Designing an antibody against a Pseudomonas nuclear transport factor 2 family protein

How can antibody loops grip a surface that mixes charged side chains, small hydrophobic patches and exposed backbone? This site on a Pseudomonas nuclear transport factor 2 family protein, formed mostly by helices and loops, poses that problem: nonpolar groups must fit closely, while buried polar groups need partners to replace water.

The target sequence is: ESSKHLVSDFLKAFSSGNLEAISAFFHEDFSWWVAGSLEGLSGTYDRRQMCELLSGITAVYKQGALPVTPISMIAESDRVAVEVQCYAELVNGRIYKNQLHMAIELSDGKIKRIREYMDTVHAYDTFLAP

The starting antibody Fv is: VH: EVQLVESGGGLVQPKGSLKLSCAASGFTFSDYQMNWVRQAPGKGLEWVARIRLKNNNYVTYYADSVKDRFTISRDDSQSMLYLQMNNLKTEDTAMYYCVRAIFDYWGQGTSVTVSS VL: DIQMTQSPASLSASVGETVTITCRASGNILINLAWFQQKQGKSPQLLVYNLRRRADGVPSRFSGSGSGTQYSLKINSLQPEDFGSYYCQHQGISSVTFGGGTKLEIK

Every structure and binding outcome described here is computed, not measured. Antibody residues carry HC or LC for heavy or light chain, and unlabelled residues belong to the target. Numbering is sequential along each chain. Each variant is built on and compared with the template, the best design so far.

The first variant is LC N50D, in CDR-L2, where LC Asn50 hydrogen bonds to the backbone of Phe127. It is a much poorer predicted binder, with no reliably modelled pose. Aspartate keeps the shape but adds charge and cannot donate a hydrogen bond, so it probably sits badly against a backbone carbonyl.

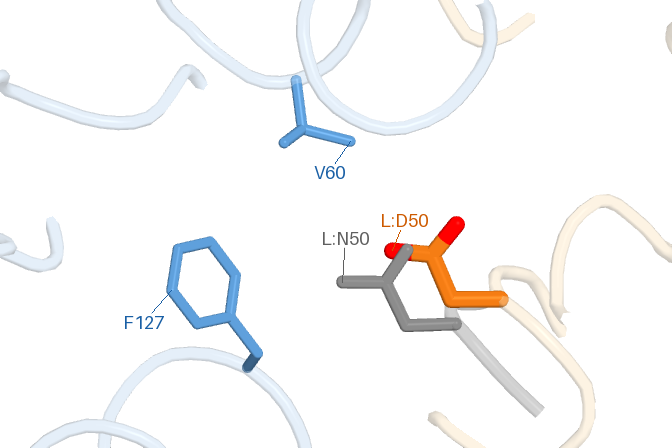
LC N50D is shown near Val60 and Phe127, with the old side chain gray, the new one orange and target residues blue. Here and below, any dashes link polar atoms that lie close in one sampled model; the text goes by what most predictions agree on, which may be fewer bonds.

In LC L51V + G92A, LC Leu51 starts against Glu39, while the backbone of LC Gly92, in CDR-L3, hydrogen bonds to Ser55. The pair gives a far poorer predicted binder. Valine finds no stable contact, alanine only grazes Ser55, and LC Ile31 loses its links to Gly40 and Leu128. Either mutation could be responsible.

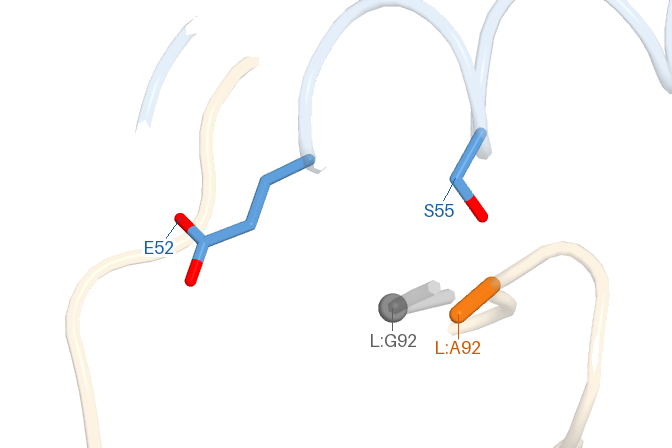
LC G92A is shown with Glu52 and Ser55.

LC G92L changes only the glycine bonded to Ser55. This too is a much poorer predicted binder. Leucine rests on Glu52, but the hydrogen bond disappears and LC Ile93 leaves Cys51 and Glu52. Both replacements lose that bond, suggesting that the loop needs glycine's small size or backbone freedom.

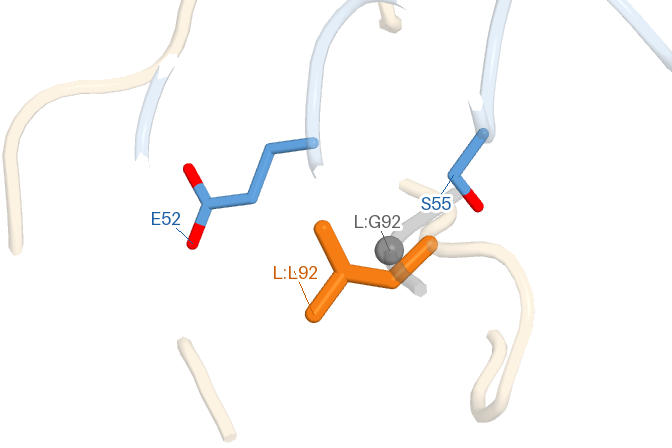
LC G92L is shown with Glu52 and Ser55.

Next comes HC A101L with LC N32V + R52Y. HC Ala101 brushes Ala59 and Val91, LC Asn32 contacts Gly56 and bonds to the Glu52 backbone, and LC Arg52 forms a salt bridge with Glu39 while touching Leu128. The result is a far poorer predicted binder without a dependable pose. Lost polar pairings or crowding by leucine could explain it.

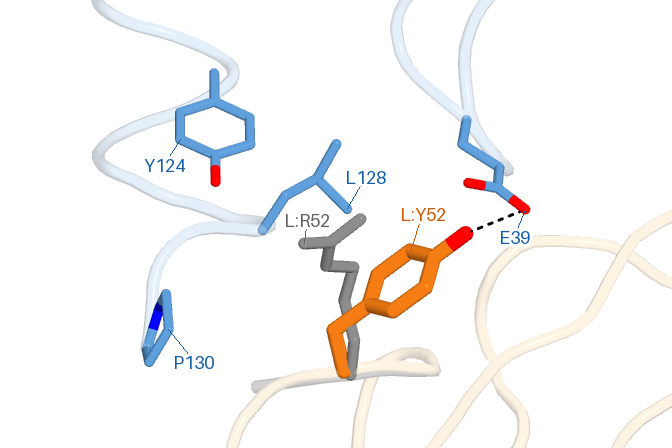
LC R52Y is shown with Glu39, Tyr124, Leu128 and Pro130.

HC R52H replaces a CDR-H2 arginine that hydrogen bonds to Thr58 and the backbones of Gly17 and Gly64. It is a poorer predicted binder. Histidine scarcely reaches Thr58, although HC Gln33 and HC Asn56 pick up bonds to Thr58 and Gly64. Arginine's length and multiple donors seem better suited to bridging these partners.

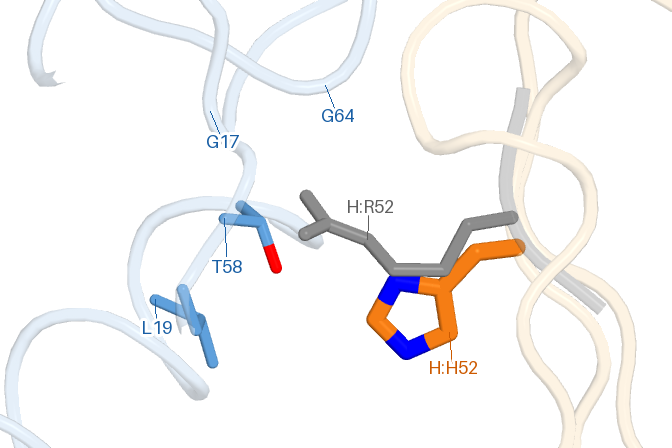
HC R52H is shown with Gly17, Leu19, Thr58 and Gly64.

HC L53M + N55M with LC I31S touches both chains. HC Leu53 lies against Gln63, and HC Asn55 bonds to its backbone. LC Ile31 nestles among Gly40, Leu41, Leu53, Ile57 and Leu128, with a backbone bond to Gly40. This is a much poorer predicted binder, and its placement is uncertain. Serine probably underfills the hydrophobic patch, but methionine also removes the asparagine's amide.

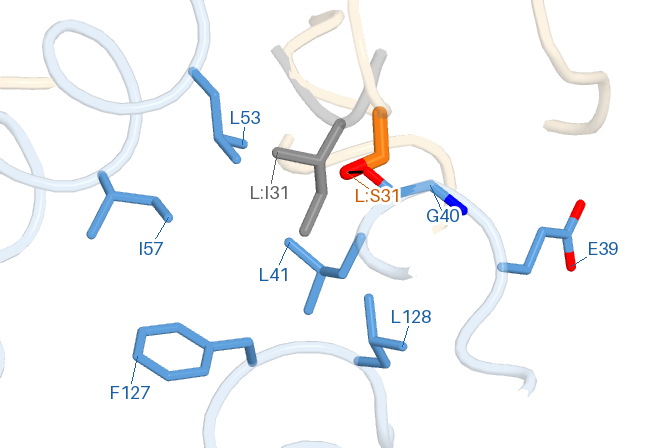
LC I31S is shown with Glu39, Gly40, Leu41, Leu53, Ile57, Phe127 and Leu128.

HC R100A with LC R54G trims two arginines, the first skimming Val91 and the second resting on Pro130. A far poorer predicted binder results. Neither replacement keeps a steady contact, and the bond from LC Asn50 to Phe127 goes too. The arginines may support loop shape, since their few direct contacts hardly explain the drop.

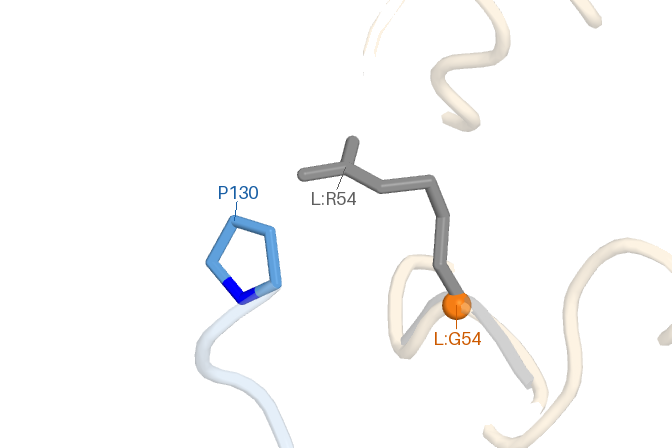
LC R54G is shown with Pro130.

In HC D31S with LC L30D + I31A, the outgoing HC Asp31 contacts Lys62 and hydrogen bonds to Gln63. LC Leu30 covers Tyr45 and Leu53, beside the patch held by LC Ile31. The variant is a much poorer predicted binder, with no trustworthy pose. Stripping hydrophobic bulk from CDR-L1 is a plausible cause, though the HC mutation may contribute.

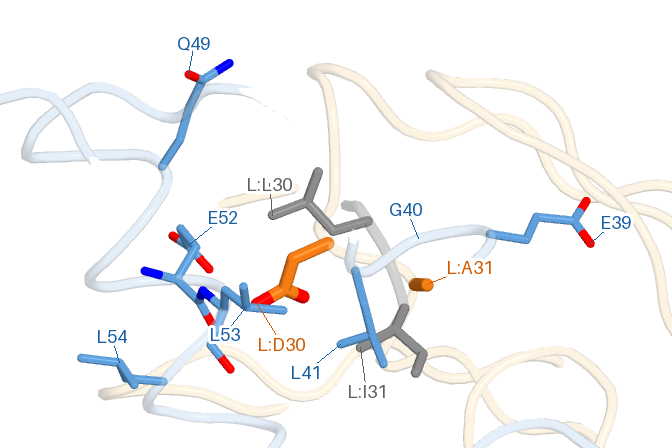
LC L30D + I31A is shown with Glu39, Gly40, Leu41, Gln49, Glu52, Leu53 and Leu54, with the variant overlaid on the earlier pose.

HC S30H + Y32H alters CDR-H1, where HC Ser30 has no regular partner and HC Tyr32 lies against Lys62 and Val91. It yields a poorer predicted binder. HC His30 finds no partner either, and HC His32 keeps only Val91, perhaps because its smaller ring cannot span both residues.

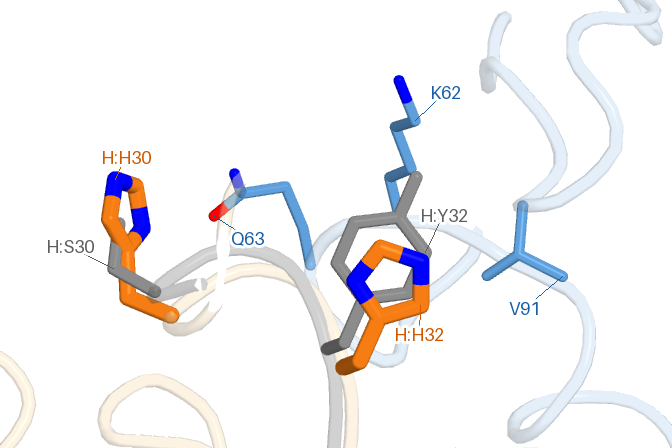
HC S30H + Y32H is shown with Lys62, Gln63 and Val91.

LC D56L + I93E removes an aspartate that grazes Asn92 and an isoleucine that contacts Cys51, Glu52 and Ser55, bonding to the last through its backbone. This is a better predicted binder and becomes the template. Leucine makes no lasting contact, and glutamate lies against Leu19. LC Leu30 and LC Asn32 gain contacts with Glu52, while others are lost. The contacts offer no clear explanation.

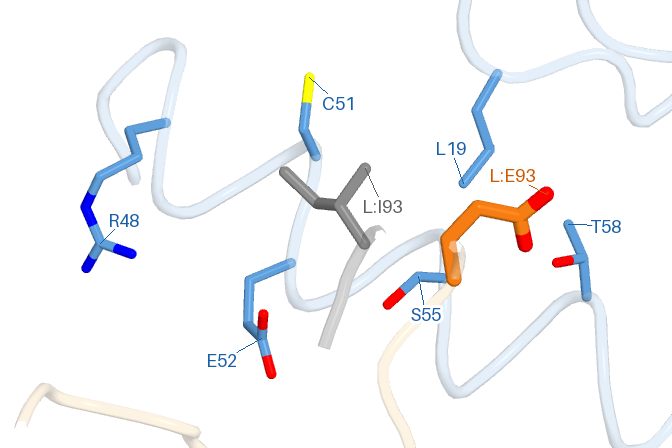
LC I93E is shown with Leu19, Arg48, Cys51, Glu52, Ser55 and Thr58.

HC N57A with LC E93I changes an asparagine at the fringe of Asn18 and reverts the glutamate on Leu19. The combination is a far poorer predicted binder. Alanine still skims Asn18 and isoleucine returns to Cys51 and Glu52, but the recent gains at Glu52 vanish. The reversion cannot be separated from a possible structural role for HC Asn57.

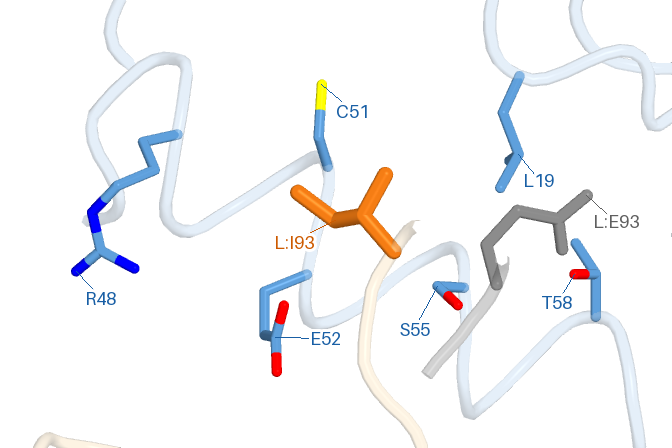
LC E93I is shown with Leu19, Arg48, Cys51, Glu52, Ser55 and Thr58.

LC L51F + Q91W + E93I makes the same reversion away from Leu19. In this template LC Leu51 has no stable contact, and LC Gln91 only brushes Ser55. The variant is a better predicted binder, and all three mutations carry forward. Phenylalanine reaches Glu39, while tryptophan covers Ser55, Gly56 and Ala59 and hydrogen bonds to Ser55. LC Ile93 regains its helix contacts, and LC Arg52 adds bonds to Tyr124 and Leu128. Small helix residues plausibly leave room for a broad ring, though tryptophan's share is not isolated.

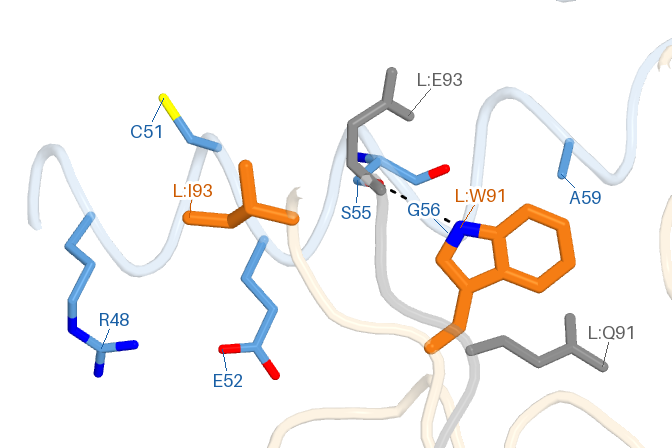
LC Q91W + E93I is shown with Arg48, Cys51, Glu52, Ser55, Gly56 and Ala59, with the old binder overlaid on the new pose.

Next is HC Y32F + D104E with LC N32Y. HC Tyr32 contacts Lys62 and Val91, HC Asp104 grazes Val91, and LC Asn32 bonds to the Glu52 backbone. This makes a much poorer predicted binder. The HC contacts persist, and LC Tyr32 contacts Leu53 and Gly56 and bonds to the Leu53 and Ile57 backbones. However, LC Arg53 loses its hold on Thr126 and Phe127, so the added bulk may shift the interface.

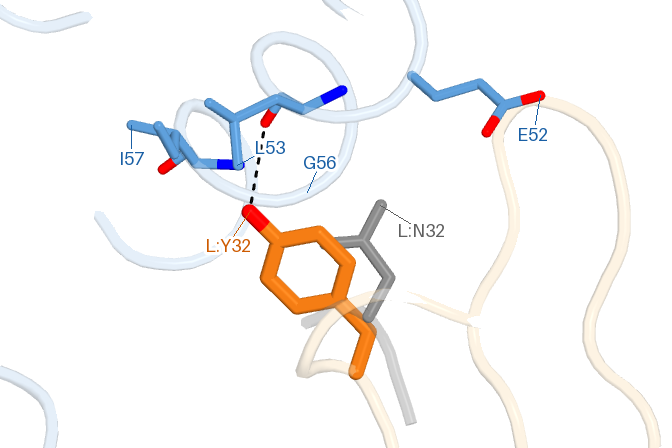
LC N32Y is shown with Glu52, Leu53, Gly56 and Ile57.

LC F51L reverts only the phenylalanine lying against Glu39. It is a poorer predicted binder. Leucine makes no steady contact, LC Leu30 leaves Glu52 and Leu53, and LC Arg52 loses Tyr124. This isolates a benefit of the ring, which probably reaches farther than leucine or valine and steadies its neighbours.

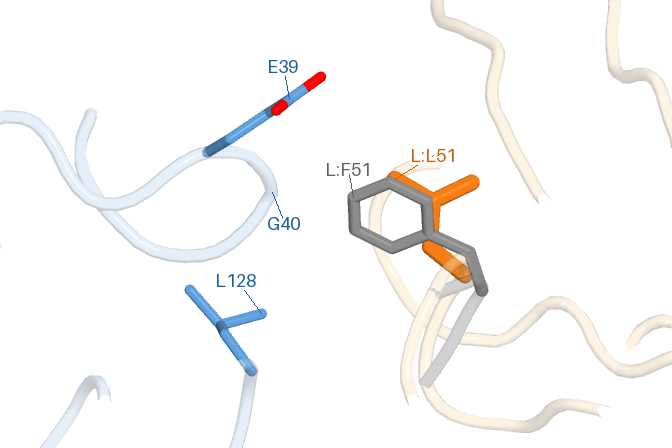
LC F51L is shown with Glu39, Gly40 and Leu128.

LC L30F replaces a leucine that now touches Tyr45, Gln49, Glu52 and Leu53, with a backbone bond to Glu52. The result is a better predicted binder and the new template. Phenylalanine lies across Gly40, Tyr45 and Gln49, and LC Ile93 gains Arg48. LC Asn32 and LC His90 lose their bonds to Glu52, so the ring's fit apparently outweighs those polar contacts.

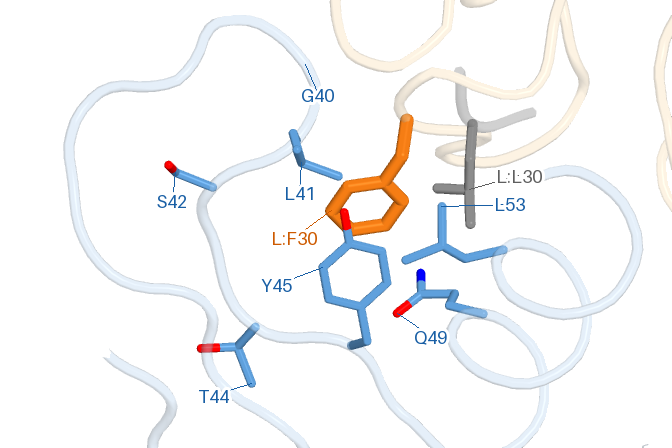
LC L30F is shown with Gly40, Leu41, Ser42, Thr44, Tyr45, Gln49 and Leu53.

LC R53F removes an arginine that sits near the like-charged Arg94, touches Thr126 and Phe127, and bonds to the backbones of Asp125, Thr126 and Ala129. It is a far poorer predicted binder. Phenylalanine settles on Leu128, Ala129 and Pro130 without those bonds. Donating to carbonyls at the helix end likely matters more than relieving charge repulsion.

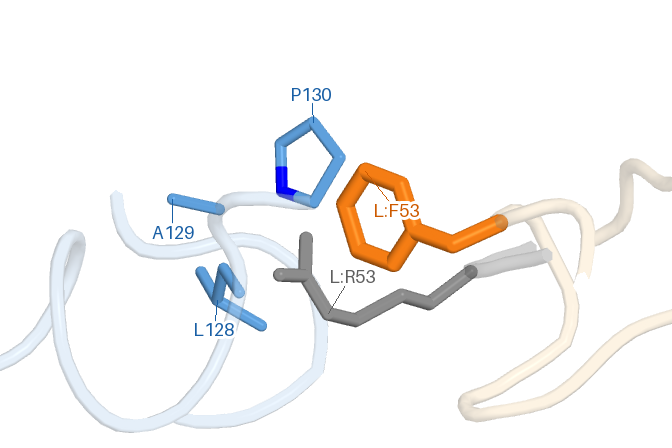
LC R53F is shown with Leu128, Ala129 and Pro130, with the old binder overlaid on the new pose.

The best design carries LC L30F + L51F + D56L + Q91W. It is a far better predicted binder than the start, with a confidently modelled interface.

Its sequence is: VH: EVQLVESGGGLVQPKGSLKLSCAASGFTFSDYQMNWVRQAPGKGLEWVARIRLKNNNYVTYYADSVKDRFTISRDDSQSMLYLQMNNLKTEDTAMYYCVRAIFDYWGQGTSVTVSS VL: DIQMTQSPASLSASVGETVTITCRASGNIFINLAWFQQKQGKSPQLLVYNFRRRALGVPSRFSGSGSGTQYSLKINSLQPEDFGSYYCQHWGISSVTFGGGTKLEIK

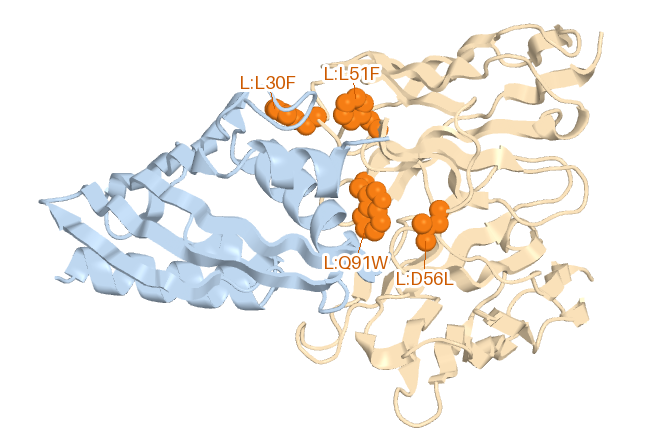
The final complex is shown with the target pale blue, the binder pale orange and side chains that differ from the start as orange spheres.

For this target, the predictions favor aromatic rings on selected surfaces and hydrogen bond donors facing exposed backbone. Single mutations support LC Phe30 over Gly40 and Tyr45, LC Phe51 against Glu39, and LC Gly92 beside Ser55. They also support three donors: LC Asn50 for Phe127, LC Arg53 for the backbone around Thr126, and HC Arg52 for Gly17, Thr58 and Gly64.

Combined mutations suggest, less firmly, tryptophan at LC 91 over Ser55 to Ala59, a sizeable hydrophobic residue at LC 31 against Leu41 and Leu53, arginine at LC 52 for Glu39, and tyrosine at HC 32 against Lys62 and Val91. The preferences at LC 56 and LC 93 remain unresolved.

The predictions argue against negative charge at LC 50, bulk at LC 92, and exchanging the backbone-binding arginines for rings. More tentatively, they discourage shrinking the CDR-L1 hydrophobic residues or replacing LC Asn32.